Substitutions in a minibinder against dUTPase

The target was dUTPase from the Terrabacteria group: MSDDKIVLDELFPLQSGLDEEIASLHHVNYESTHEKRVLALLVELGEFANETRCFKFWSNKGPSPKEVILDEFADALHFFLSLGLELGVSRYSHKFNVTSKDLTTSILNVYELVSKLHDEFDAESYCKAFSAFLNIIPLFDYSSSDVINAYKKKMEVNHNRQKNNY

The starting minibinder was: GLSEEAVEVLEEYRAEIEEAKEEGLSSHFLRVLEEEYTEGDEEAIEALVDAAPGGSVFVMRNEDDEPEEENFVPRDSFDDAIDAIDELLAAA

In silico complex, binder last:
Amino acid sequence: MSDDKIVLDELFPLQSGLDEEIASLHHVNYESTHEKRVLALLVELGEFANETRCFKFWSNKGPSPKEVILDEFADALHFFLSLGLELGVSRYSHKFNVTSKDLTTSILNVYELVSKLHDEFDAESYCKAFSAFLNIIPLFDYSSSDVINAYKKKMEVNHNRQKNNY
Amino acid sequence: GLSEEAVEVLEEYRAEIEEAKEEGLSSHFLRVLEEEYTEGDEEAIEALVDAAPGGSVFVMRNEDDEPEEENFVPRDSFDDAIDAIDELLAAA
Repeated sequence: MSDDKIVLDELFPLQSGLDEEIASLHHVNYESTHEKRVLALLVELGEFANETRCFKFWSNKGPSPKEVILDEFADALHFFLSLGLELGVSRYSHKFNVTSKDLTTSILNVYELVSKLHDEFDAESYCKAFSAFLNIIPLFDYSSSDVINAYKKKMEVNHNRQKNNY
Repeated sequence: GLSEEAVEVLEEYRAEIEEAKEEGLSSHFLRVLEEEYTEGDEEAIEALVDAAPGGSVFVMRNEDDEPEEENFVPRDSFDDAIDAIDELLAAA
């Protein structure tokens, strides 16, 4: 609850650099990878949901440690930034608006909005999906710094994977 | 006080949001002012953006391939944005 907004401006050049590296090494571009990146985003959202354990009504086990959940959230953030770059977005900030404290409902809403991006992809559809995703942050009491640092840590891993021919 | 230019822009924003609301749109974009205006005008516009909960501010390329700053206002924020504009105009 320490922040009422998140500023992602500094992350776009970092994501652009990674996307360009991948495009060069694998001979792809945003058009050829669009649907795959939407699917990958849905997969990362599922991995995030798995770590929250919010939907496991049959279990008394609590959520994974905060760092593990944040790591999966950052994986999804990478794909959101990549999709934004495809639209020509270069800076982005978002003022949080928590409309539901129910995490299952919140994640389902993001799923619905993201799934449409494979064939309805413009600034409006993107902003709706990204806003819904970013509004999850206050539910976990993450600071903006927590999210930004988790992104940067994952960026280092992704670069190492490219250097090691993953 | 607000300049006449800022008042005109705020009245235009208000009309745009009211029309979007009447049409049942799920969101509306406001182009953020970039032209020369007083320090007070800038504070009023920033206050409007901040008053629209769930709003996003971003830079994207327009039809002329030039960067433009946009404020995305979701439908749930339309009334708050209108109220914020009315308060700013009443103070002018």

Nothing here was measured: the structures were predicted, and each effect on binding was judged from a computer model of the interface.

1. We begin with Met60Phe, in the binder's second strand, where methionine lay against the target's Leu87, Val89 and Ala123. This candidate was predicted to underperform the starting design, which remained the parent sequence. The phenylalanine variant could not be placed reliably, so we can only suspect that a rigid ring fitted less well than a flexible chain.

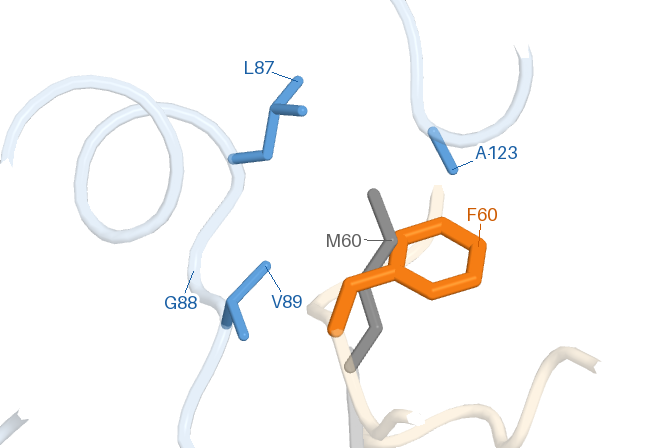
Met60Phe, with the old side chain in gray, the new one in orange, and the target's Leu87, Gly88, Val89 and Ala123 in blue. Each close-up shows one of several predicted models, with close polar atoms joined by dashes; the text counts only contacts that most of the models share.

2. Glu69Val replaced a third-strand glutamate that had no consistent contact with the target. It gave a large gain in predicted affinity and became the parent sequence. Valine made no lasting contact either, although binder Val49 gained a backbone hydrogen bond to target Lys95. Valine favors strands, so it may have steadied the binder's sheet.

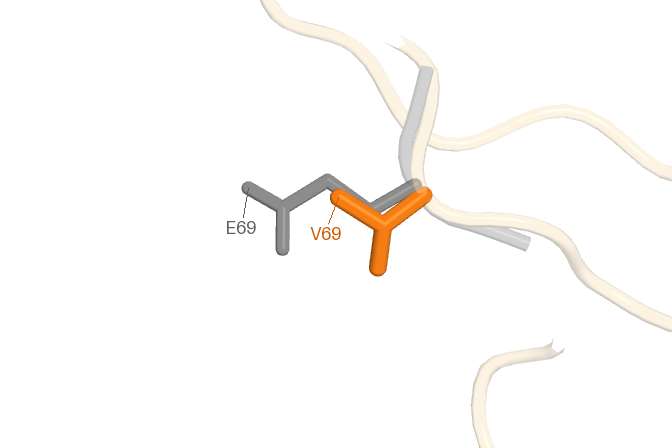
Glu69Val, with no target residue near enough to draw.

3. Phe29Tyr added a hydroxyl to a first-strand ring that rested on the target's helical Ala123 and Glu124. Modelled binding deteriorated. Tyrosine kept both contacts and hydrogen-bonded to the backbone there, but perhaps that did not repay the cost of taking its hydroxyl out of water.

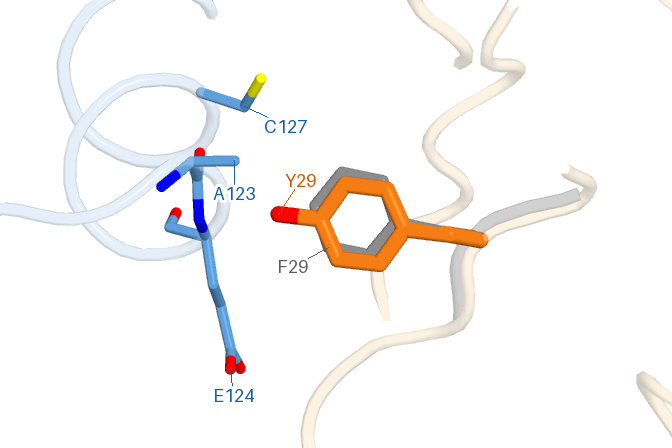
Phe29Tyr beside the target's Ala123, Glu124 and Cys127.

4. Next came Ser56Thr, in the second strand, where serine touched target Tyr92 and hydrogen-bonded to Tyr92, His94 and Ser131. This candidate was expected to fall far short of the parent sequence. Threonine kept the other contacts but lost the bond to Tyr92, and binder Gly55 lost its backbone bond to target His94. The extra methyl group probably disturbed a closely fitted polar site.

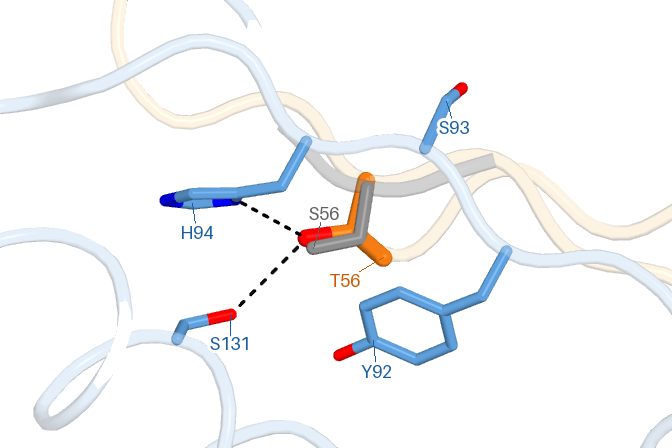
Ser56Thr with the target's Tyr92, Ser93, His94 and Ser131.

5. Ser27Lys changed a first-strand serine that hydrogen-bonded to target Glu124. The result was a large loss of predicted affinity. Lysine lay against Glu124 and formed a salt bridge with it, but binder Ser26 lost its bonds to target Glu124 and Lys128, and binder Val49 its bond to target Lys95. One charge pair apparently could not replace that network.

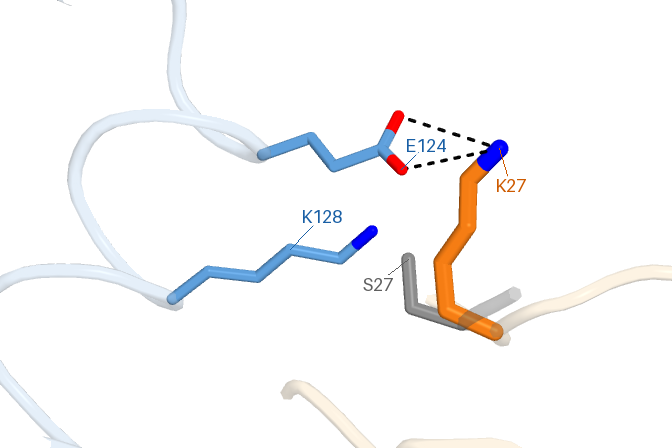
Ser27Lys near the target's Glu124 and Lys128.

6. Phe58Met removed a second-strand ring seated against the target's Val89, Tyr92 and Cys127. Computed binding deteriorated sharply. Methionine reached all three, plus Ala123 and Tyr126, yet the binder's Ser26, Phe29 and Glu34 lost their respective contacts with target Lys128, Ala123 and Arg91. In this parent sequence, the ring may have helped hold the wider interface in position.

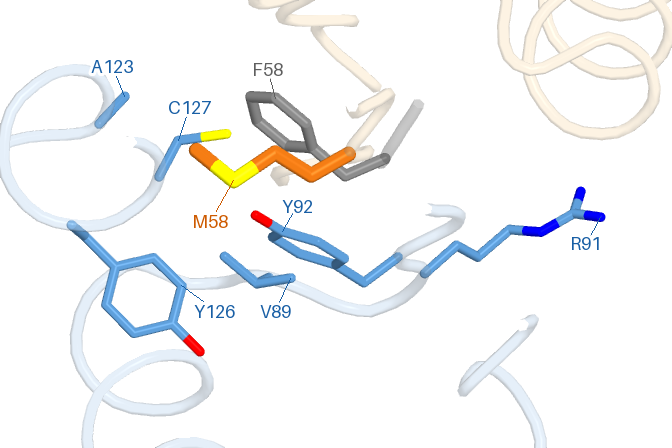
Phe58Met among the target's Val89, Tyr92, Ala123, Tyr126 and Cys127.

7. Phe58Ile exchanged the same ring, with its three target partners, for a branched side chain. This candidate underperformed the parent sequence in predicted binding. Isoleucine touched target Tyr92 and Cys127 but not Val89, while binder Val59 gained a backbone bond to target Ser90. The shorter side chain probably covered the hydrophobic patch less well.

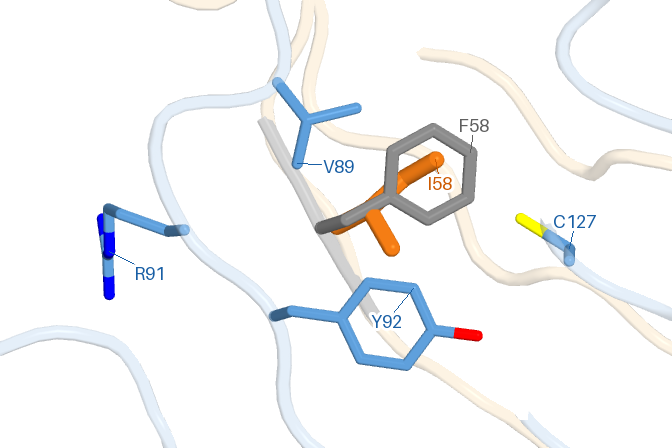
Phe58Ile with the target's Val89, Arg91, Tyr92 and Cys127.

8. Met60Trp brought us back to the methionine that contacted target Leu87, Val89 and Ala123. Predicted affinity dropped steeply. Tryptophan missed Leu87, and although binder Phe58 now reached Ala123, the binder's Ser26, Phe29 and Glu34 lost contacts with target Glu124, Ala123 and Arg91, respectively. Together with Met60Phe, this suggested a site ill suited to bulky rings.

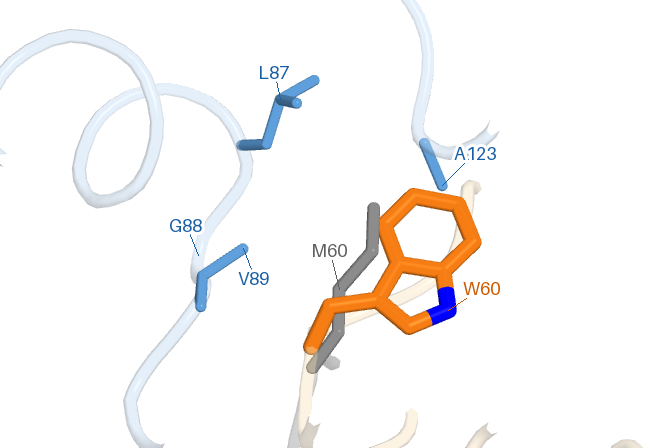
Met60Trp beside the target's Leu87, Gly88, Val89 and Ala123.

9. Asp50Met altered the binder's second helix, where aspartate made a backbone hydrogen bond to target Lys95. Modelled binding became much weaker. Methionine kept that bond, so the contacts did not explain the loss, though removing a negative charge near a lysine may have mattered.

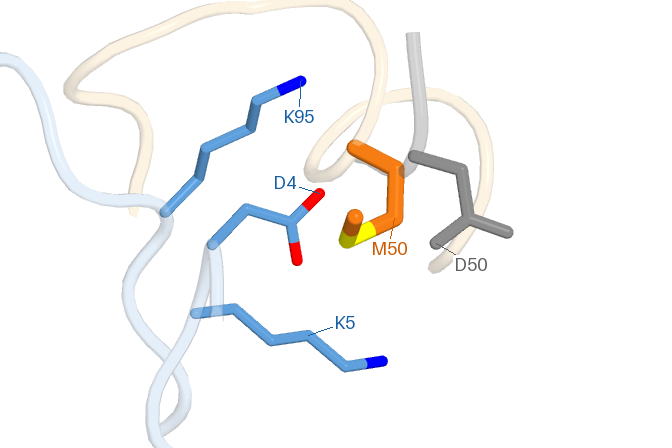
Asp50Met with the target's Asp4, Lys5 and Lys95.

10. Gly55Leu added a side chain in the second strand, where glycine's backbone bonded to target His94 and Lys95. This candidate was predicted to outperform the parent sequence, and the substitution was carried forward with Glu69Val. Leucine retained only the backbone pairing with Lys95. With no contact added, a plausible reason was that replacing flexible glycine stiffened the strand.

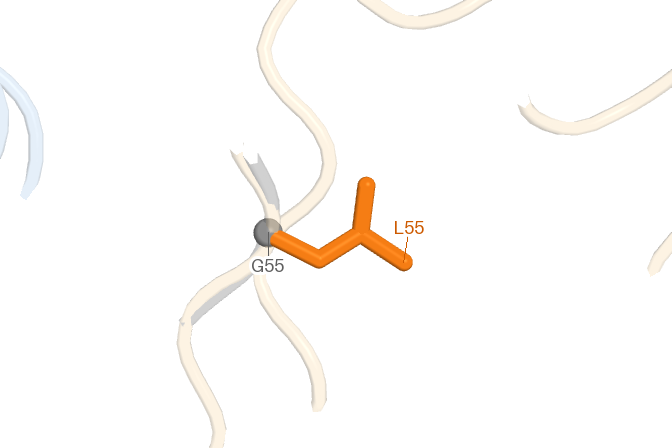
Gly55Leu, with no target residue within drawing range.

11. Ser77Leu changed a third-helix serine that only grazed target Asn97. Predicted affinity was about level, and the parent sequence stayed. Leucine likewise just brushed Asn97. Binder Val49 gained packing against target Lys95, while binder Ser26 lost its bond to target Lys128 and binder Asp50 a salt bridge to target Lys5. Position 77 seemed too peripheral to matter much.

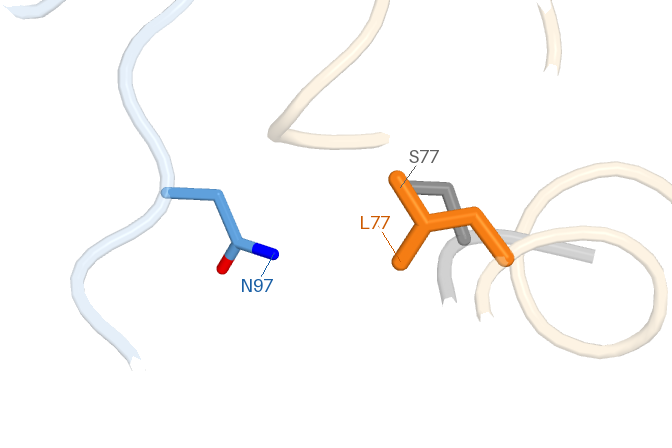
Ser77Leu near the target's Asn97.

12. Phe58Met was then tried in the parent sequence containing Leu55, where the ring still met target Val89, Tyr92 and Cys127. Computed binding remained comparable, and the substitution was not kept. Methionine held all three contacts, this time without losses elsewhere. Since the two backgrounds differed only at position 55, leucine may have made the strand more tolerant.

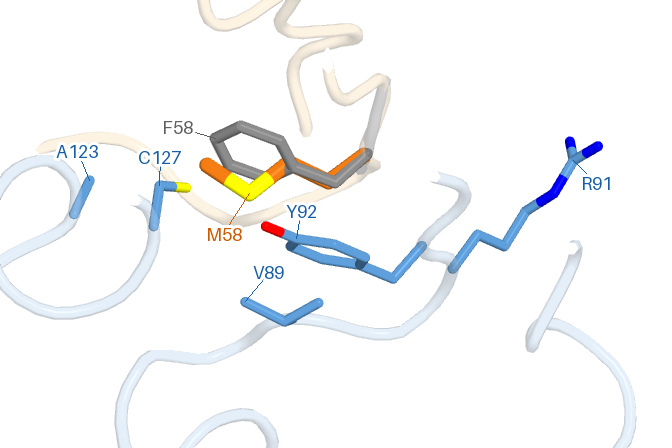
Phe58Met with the target's Val89, Arg91, Tyr92, Ala123 and Cys127.

13. Asn71Val replaced a third-strand asparagine with no persistent target contact. This candidate surpassed the parent sequence in predicted binding and took its place. Valine did not engage the target either, and the salt bridge from binder Asp50 to target Lys5 disappeared. The contacts offered no explanation, but valine's preference for strands may again have helped.

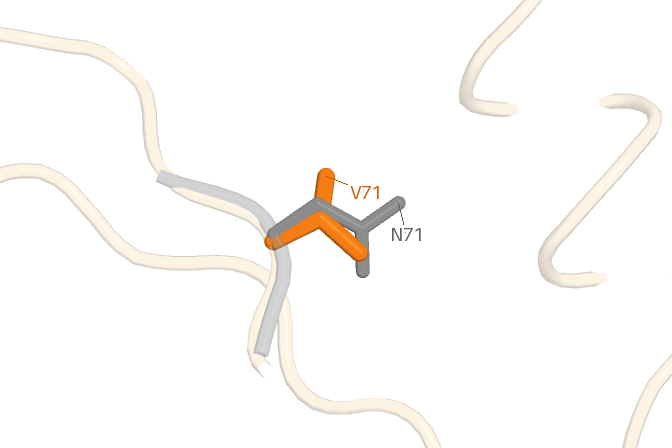
Asn71Val, with no target residue close enough to appear.

14. Phe72Tyr put a hydroxyl on a third-strand ring that leaned on target Cys127 and Lys128. Predicted affinity was roughly unchanged, so phenylalanine stayed. Tyrosine touched only Cys127, and binder Ser26 lost its bond to Lys128, suggesting that these contacts with the target lysine were dispensable here.

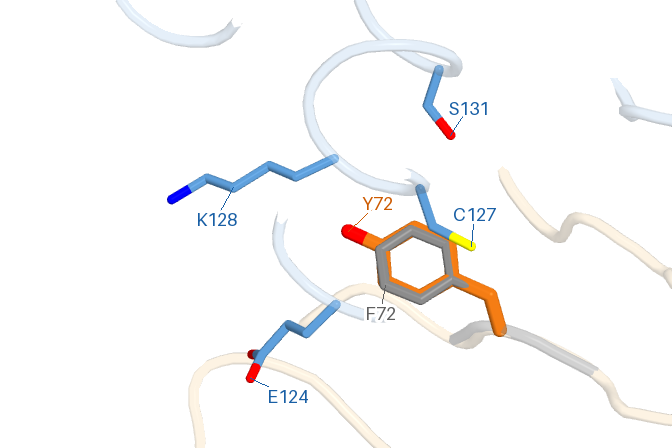
Phe72Tyr beside the target's Glu124, Cys127, Lys128 and Ser131.

15. Val49Trp enlarged a second-helix residue that made a backbone bond to target Lys95. Modelled binding remained similar, and the parent sequence was retained. Tryptophan kept the bond and spread across target Lys5, Ser93, His94 and Lys95. Binder Asp50 regained its salt bridge to Lys5 and binder Met60 reached target Gly88, but binder Phe58 left target Val89. The gains and costs may have cancelled.

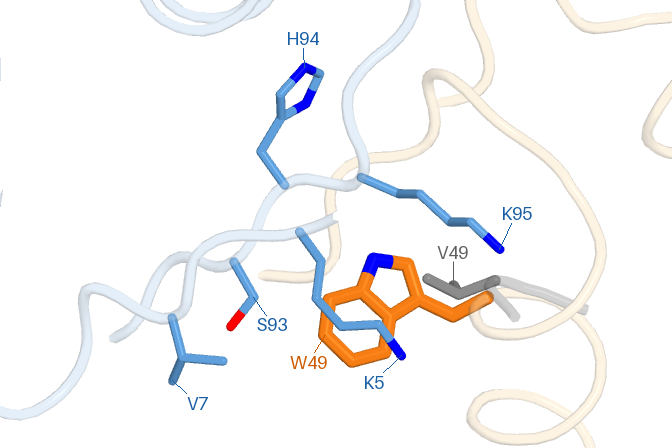
Val49Trp among the target's Lys5, Val7, Ser93, His94 and Lys95.

The best candidate overall carried Gly55Leu, Glu69Val and Asn71Val. Its interface was modelled with confidence, and it ranked far above the start in predicted binding.

Its sequence was: GLSEEAVEVLEEYRAEIEEAKEEGLSSHFLRVLEEEYTEGDEEAIEALVDAAPGLSVFVMRNEDDEPEVEVFVPRDSFDDAIDAIDELLAAA

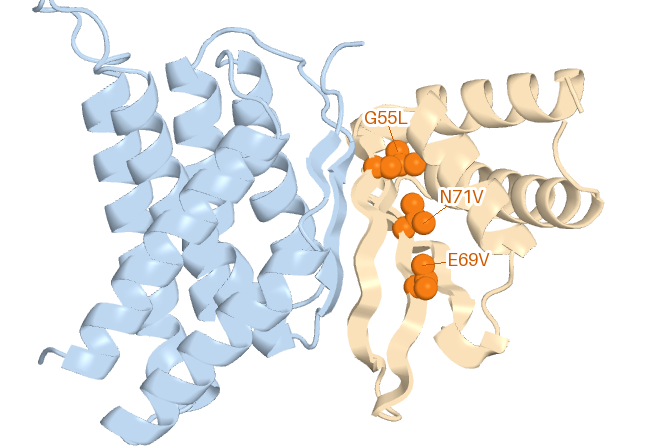
The whole final complex, with the target in pale blue, the binder in pale orange, and side chains that differ from the start as orange spheres.

So what did this target want from a binder? The predictions favored a strand, binder residues 54 to 61, paired backbone to backbone with the target's Gly88, Ser90, Arg91, Ser93 and Lys95. Along it, they favored a small serine at 56 to bond with target Tyr92, His94 and Ser131, phenylalanine at 58 against Val89, Tyr92 and Cys127, and flexible methionine at 60 against Leu87, Val89 and Ala123. Methionine served at 58 only with Leu55 present.

Facing the target's helix, the predictions favored serines at binder positions 26 and 27 for hydrogen bonding, phenylalanine at 29, and either phenylalanine or tyrosine at 72. Aspartate was preferred to methionine at 50. Leucine at 55 and valines at 69 and 71 helped without side-chain contacts to the target, probably by supporting the binder's sheet.

The choices to avoid, on these predictions, were aromatic rings at 60, isoleucine at 58, threonine at 56, tyrosine at 29 and lysine at 27. Several of these made new contacts, but the predictions favored preserving the fit of the interface as a whole.